# A minibinder for a nuclear transport factor 2 family protein

Let us begin with a lysine near the end of a target helix. Its charged tip, hydrocarbon stem and backbone each offered a binder something different to hold. It belonged to our target, a nuclear transport factor 2 family protein from Actinomycetota.

The target sequence: MANVLEDIKAIEQLKYRYFRAGDTRNWGLLEATLDPDIRASYGNGLEFDSAAELVETVRKAMDNSRLTVHFAHHPEIDVDGDEASGTWLLRFRSVQKANRQLVEGAGIYTDEYRRGADGTWRISRTMLERLYEFQTSFDDTPSFELTADHLAD

The starting minibinder, 65 residues long: GKEEAAAKLAVILKAKGYSDDDTAEQVDLFREWQAKNVPTDDLGDDEQDEAIDEFQKYLIYVSSA

A model of the two together, with the target as the first chain:
Amino acid sequence: MANVLEDIKAIEQLKYRYFRAGDTRNWGLLEATLDPDIRASYGNGLEFDSAAELVETVRKAMDNSRLTVHFAHHPEIDVDGDEASGTWLLRFRSVQKANRQLVEGAGIYTDEYRRGADGTWRISRTMLERLYEFQTSFDDTPSFELTADHLAD
Amino acid sequence: GKEEAAAKLAVILKAKGYSDDDTAEQVDLFREWQAKNVPTDDLGDDEQDEAIDEFQKYLIYVSSA
């Protein structure tokens, strides 16, 4: 039986993979972090009842015009057997090339996790409560230059 | 209408250099978004432009999660 600290570490790694998968457009990895029947709410009616629907929507939204990075901070994780819950501070930044904007913001994730029969933790519920968001236009910062974009097709 | 807005978005994306395949996927997502967020099919030019602008904000919102 794995101790609680090992489970907490595994759940932390799970959430890091979730963000890395989205930020690197690794959709198979993203789906692997999710319970197939995940319940997700990202605010303003952005909700999903399945991993497949969630991943497909994010894949379509994350075209070559968008570069993102999501930072997961300060987790508070409670484990109870094969179930767990956690809260995370999110910070994000994105370069919205087609809109010519830099976007930044923060939010609080409240997640639930479940260990499957294969011993793998997955996100079974995720809820993002957004704290703030702002943008800066490239047109207001004429010295801005995107000097590298290694995810572009 | 809604289909006119979708056609307008396709023109905009192609002018920005989107491939035919990438354009088709974005327009499909826009149609899904319109079905949930635009209560009428009867959209004039200004309402079509507004829907496209709101859809672009929605995409930023998705990408920030």

All structures and binding effects here were predicted by a model, and none should be taken as an experimental result.

That lysine, K60, faced the binder's second helix, while the third helix ran past target L46, H70 and R130. Each variant was built from, and compared with, the best design so far, which I will call the reference.

## The third helix and its neighbours

We start with Y61W/V62I in the third helix. Binder Y61 lay against target G43, N44, L46 and R130, hydrogen bonding to R130 and the Y42 backbone. Binder V62 touched target L46, V58 and A61. Predicted binding was essentially unchanged, so the starting design remained the reference. The tryptophan traded the side-chain bond to target R130 for one to the G43 backbone, and the isoleucine kept valine's partners. Similar side chains apparently did similar jobs.

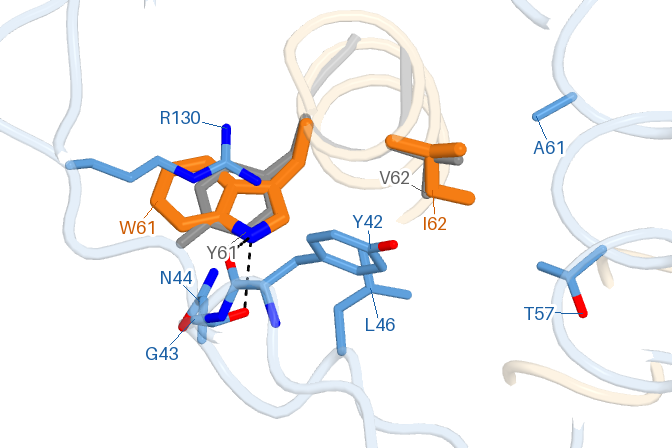
Y61W/V62I near target Y42, L46 and R130, with old side chains gray, new ones orange and target residues blue. Each close-up shows one of several predicted models, with close polar atoms joined by dashes; some don't hold up in repeat predictions, and the text doesn't count them.

E25W/L59Q involved two helices. In the second, binder E25 formed a salt bridge with target R59; in the third, L59 rested on target A61 and R66. This variant underperformed in silico. It could not be placed reliably on the target, so lost charge pairing and lost hydrophobic contact both remained possible explanations.

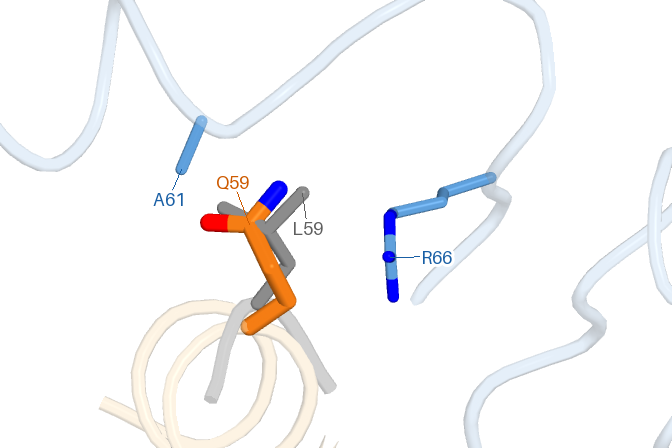
L59Q beside target A61 and R66.

A65W enlarged the binder's terminal residue, which touched target Y42 and made a backbone hydrogen bond to Y109. The variant was predicted to bind about as well as the reference and was set aside. The tryptophan reached target residues including L90, F92 and L128, and hydrogen bonded to E133. However, binder Y61 and S63 lost backbone bonds to target R130 and H70, perhaps cancelling the gain.

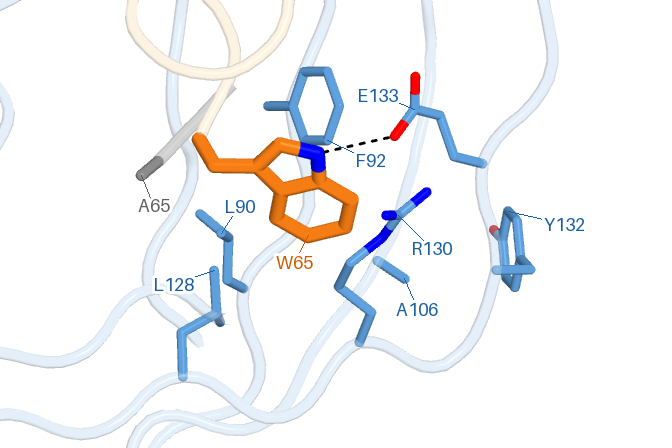
A65W among target L90, F92, L128 and E133.

## Around target K60 and the D63 loop

Now consider Y18R, in the loop after the binder's first helix. The tyrosine leaned on target D63 and hydrogen bonded to it and to S65. Predicted binding stayed level, and the reference stood. Arginine formed a salt bridge with target D63 but also approached the positive R66, so attraction and repulsion may have balanced.

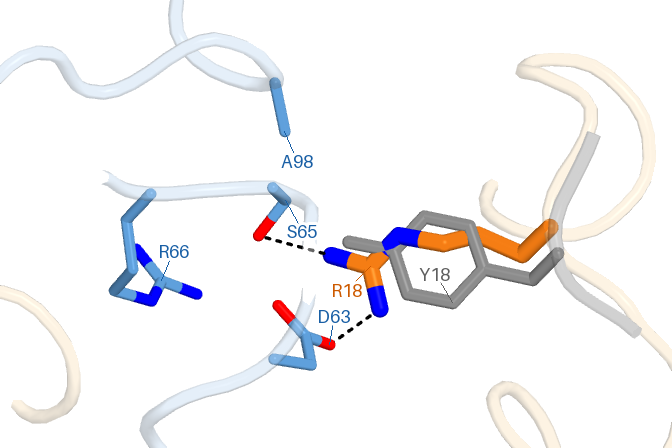
Y18R with target D63, S65 and R66.

In the second helix, Q26Y replaced a glutamine that hydrogen bonded to target D63 and the K60 backbone. The substitution was predicted to weaken binding. No dependable arrangement of the complex emerged, so I can only suggest that the ring was too bulky for this spot.

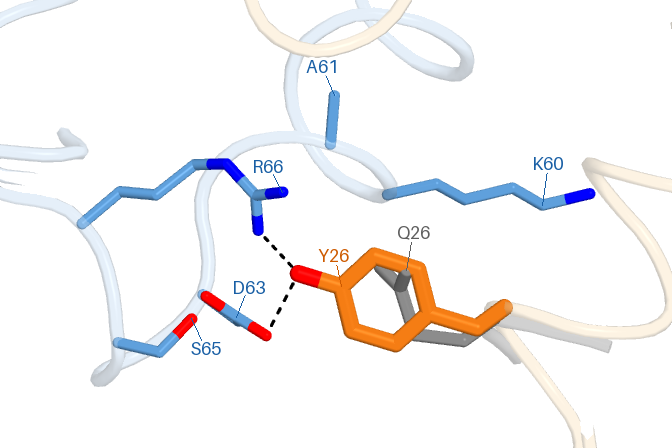
Q26Y near target K60, A61 and D63.

One turn along, L29E put a carboxylate where leucine had lain against target K60. Predicted binding was reduced, and the binder's placement was uncertain. An acid beside a lysine may sound attractive, but the leucine probably supplied nonpolar contact with the lysine's stem that glutamate could not match.

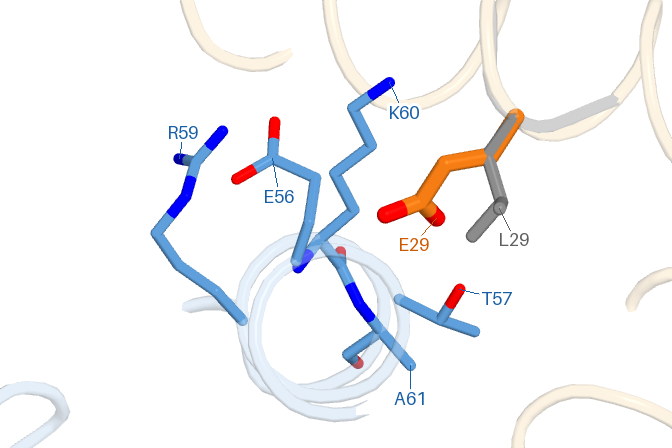
L29E, laid onto the reference's pose, beside target T57, K60 and A61.

Back in the binder's loop, Y18I removed the tyrosine that hydrogen bonded to target D63 and S65. This variant outperformed the reference in silico and took its place. Isoleucine only grazed those residues, but elsewhere binder K16 gained a hydrogen bond to target N99, while binder D22 and E25 settled against target D63 and K60, respectively. A smaller side chain may have let its neighbours move closer.

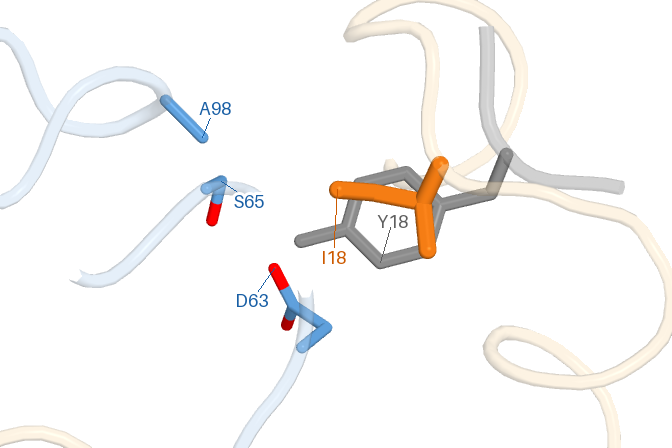
Y18I with target D63, S65 and A98.

With I18 carried forward, L29Q changed a leucine that now touched both K60 and A61 of the target. It was predicted to impair binding. Glutamine hydrogen bonded to the target K60 backbone but left A61, and binder Q26 lost its own bond to that backbone. Together with L29E, this suggested a preference for a nonpolar side chain.

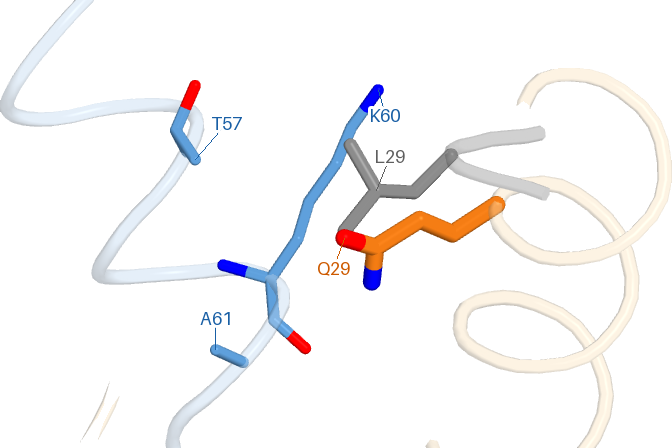
L29Q beside target T57, K60 and A61.

## The surface by target L46 and R130

Y61R returned to the third-helix tyrosine that lay across target G43, N44, L46 and R130 and bonded to R130 and the Y42 backbone. Predicted binding was improved, and R61 joined I18 in the reference. Curiously, arginine kept only the contact with target N44 and the backbone bond to R130. Binder S64 gained a hydrogen bond to target R130, and binder D22 one to the target N64 backbone. The arginine's own contacts did not explain the gain, which may have come from these wider adjustments.

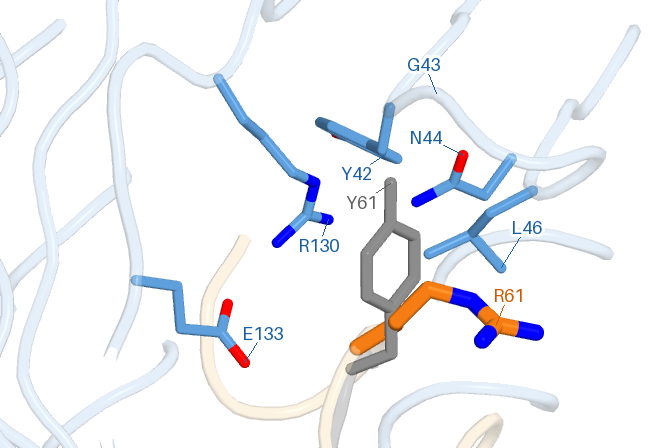
Y61R near target Y42, N44, L46 and R130.

E25D/V62D shortened the binder acid that paired with target R59 and touched K60, and replaced the valine nestled among target L46, V58 and A61. The pair was predicted to bind far worse. Binder D25 preserved the glutamate's contacts, whereas D62 retained only target L46. Putting charge into a hydrophobic patch was the likelier cause, although the substitutions were not tested separately.

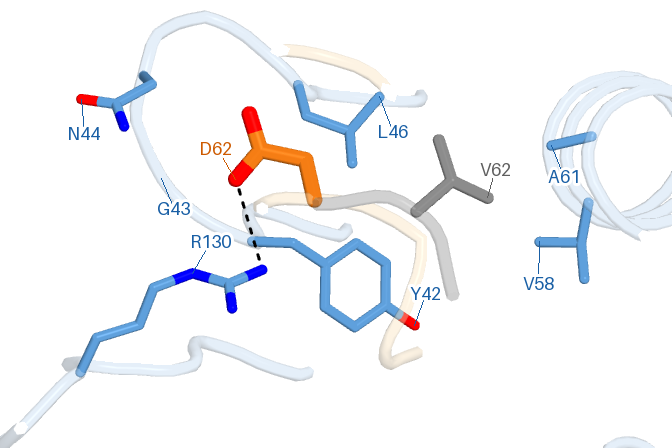
V62D among target L46, V58 and A61.

## Target R59 and the binder's tail

E25Q kept the length of the second-helix glutamate, which bridged to target R59 and lay against K60, but removed its charge. Predicted binding was sharply reduced. The salt bridge disappeared, leaving a hydrogen bond to the target K60 backbone, and binder D22 ended up near the like-charged target D63. An amide seemed a poor substitute for an acid facing this arginine.

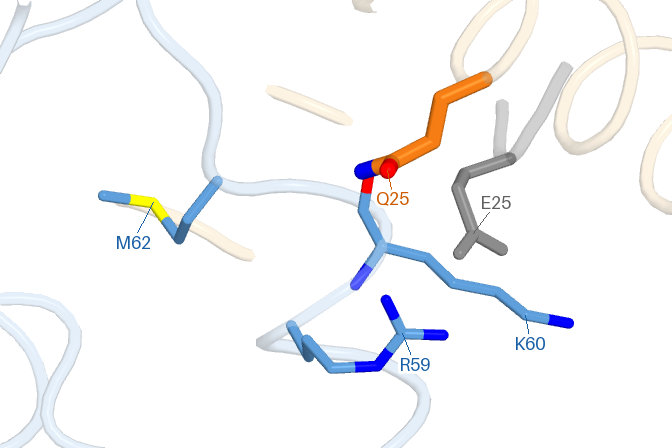
E25Q with target R59, K60 and M62.

Y58L/A65D altered a third-helix tyrosine resting on target L46 and the terminal alanine beside target Y42. It underperformed the reference in silico. Both new residues kept those partners, and binder D65 added a backbone bond to target Y109. Meanwhile, binder R61 came close to the positive target R130, and binder D22 lost its bond to target N64. The added acid may have suited its aromatic surroundings poorly, but neither substitution could be blamed alone.

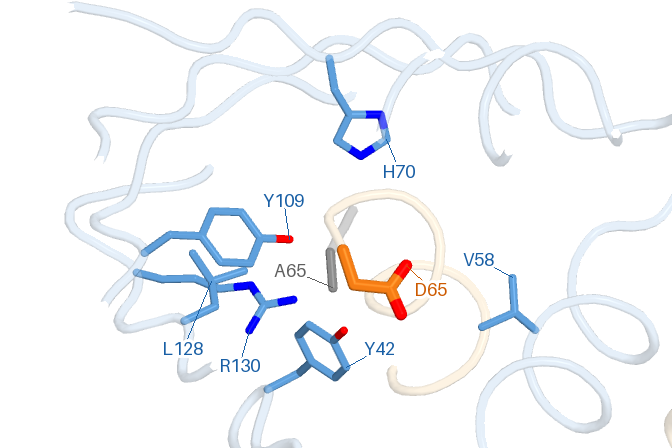
A65D near target Y42, Y109 and R130.

E25D/Q26L changed adjacent residues of the second helix. The glutamate engaged target R59 and K60, while the glutamine now hydrogen bonded to target D63 and the A61 backbone. Together the substitutions were predicted to strengthen binding, and both entered the reference. Aspartate kept the salt bridge, leucine fitted against target A61 and D63, and binder I60 regained contact with target Q96. Nonpolar packing may have served better than hydrogen bonds that compete with water, though the credit belonged to the pair. The result also deepened the suspicion on V62D in the earlier pairing.

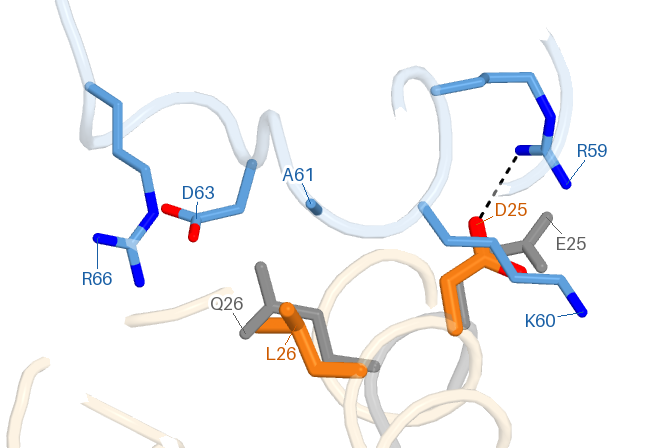
E25D/Q26L beside target R59, K60, A61 and D63.

At the tail, A65M put a long, flexible side chain in place of the alanine touching target Y42. Predicted binding barely moved, so alanine stayed. Methionine extended to target L46, F48 and L54, with a backbone bond to H70. As with tryptophan, extra contact brought no evident reward, perhaps because pinning down a chain end has its own cost.

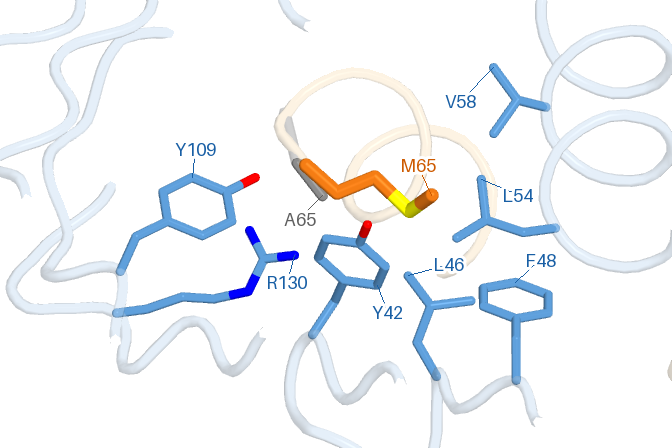
A65M among target Y42, L46, F48 and L54.

## The target loops at N44 and D63

R61E reversed the charge of the binder arginine, which touched target N44 and bonded through its backbone to R130. The variant performed about equally in silico, and arginine was retained. Glutamate kept both interactions, adding a hydrogen bond to target N44 and contact with R130. Since either charge served, the earlier gain from Y61R probably owed little to positive charge.

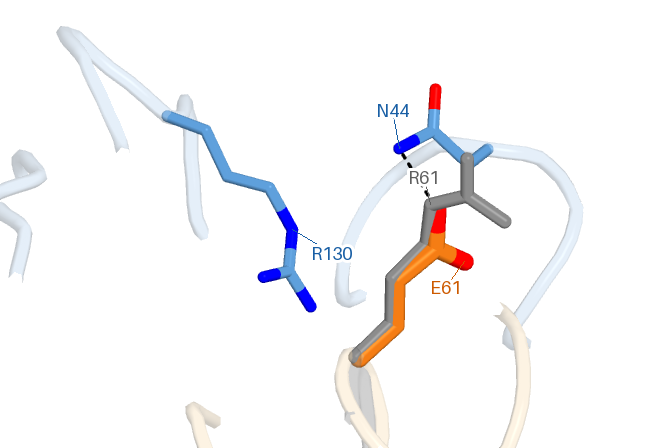
R61E with target N44 and R130.

Early in the second helix, D22T replaced an aspartate that sat against target D63 and hydrogen bonded to the N64 backbone. It was predicted to impair binding severely. Threonine still touched target D63 but lost the hydrogen bond, and binder L26 slipped away from target A61. The carboxylate may have anchored this end of the helix to the target loop.

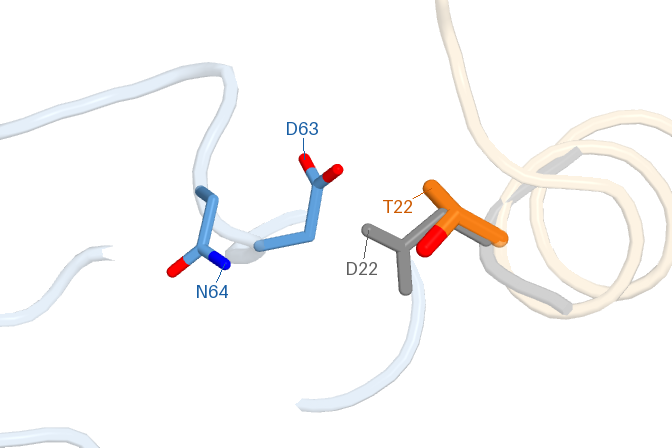
D22T beside target D63 and N64.

I18P introduced proline into the binder's loop, where isoleucine only brushed target D63, S65 and A98. This variant was predicted to bind worse. Proline made similarly faint contact, with target D63 and N64, but binder K16 lost its bond to target N99 and binder I60 left target Q96. Proline's restricted backbone may have reshaped the loop and shifted its neighbours.

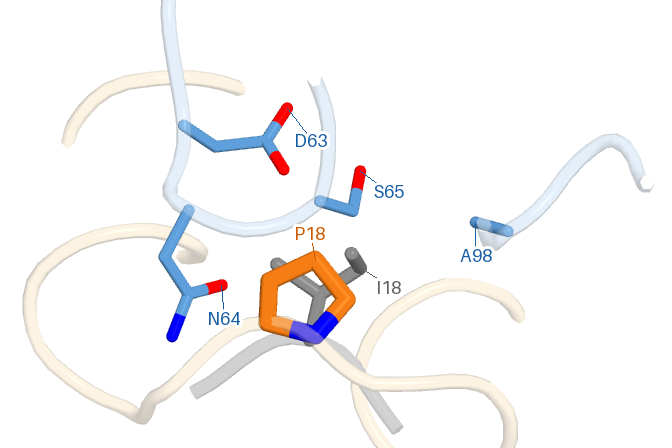
I18P near target D63, N64, S65 and A98.

In the third helix, L59F placed an aromatic ring where leucine met target A61 and R66. Predicted binding was greatly reduced. Phenylalanine kept target A61 but touched T57 instead of R66, and binder D28 lost its salt bridge with target K60. The larger, flatter side chain probably disturbed the fit, so being hydrophobic did not seem to be enough.

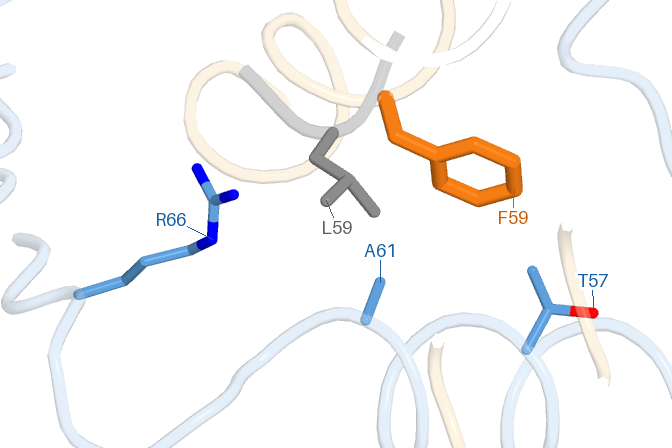
L59F with target T57, A61 and R66.

## The interface as a whole

The best design in the series carried Y18I/E25D/Q26L/Y61R. It was predicted to bind far better than the starting design, and its interface was modelled with confidence.

Its sequence: GKEEAAAKLAVILKAKGISDDDTADLVDLFREWQAKNVPTDDLGDDEQDEAIDEFQKYLIRVSSA

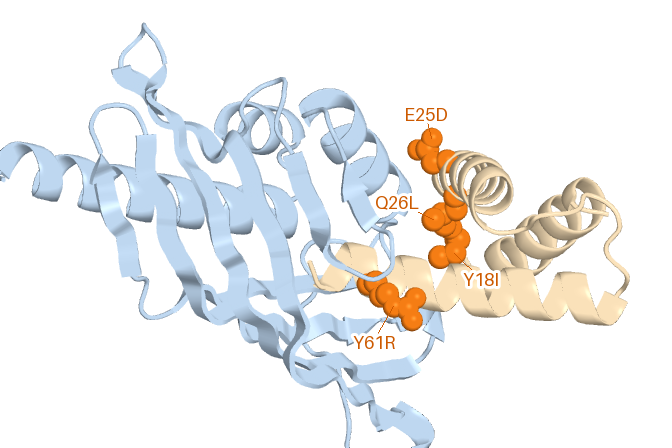
The whole final complex, with the target pale blue, the binder pale orange and side chains that differ from the start as orange spheres.

So what did this target want? Along the binder's second helix, the predictions favored acids surrounding a pair of leucines. Binder D22 held the target N64 backbone, an acid at 25 paired with target R59, and D28 and E32, neither of them varied, paired with target K60. Leucines at binder 26 and 29 covered target A61 and its neighbours, with L26 supported only alongside D25. In the preceding loop, isoleucine at 18 was preferred to tyrosine, arginine or proline.

Along the third helix, the predictions favored leucine at binder 59 and a compact nonpolar residue at 62, facing target L46, V58 and A61. Binder 61 did best with a flexible polar side chain of either charge. The unvaried binder S63 and S64 supplied backbone bonds to target H70, and alanine sufficed at 65.

The predictions argued against neutralizing binder 22 or 25, making 29 polar, putting aromatic rings at 26 or 59 and, less certainly, placing an acid at 62 or 65.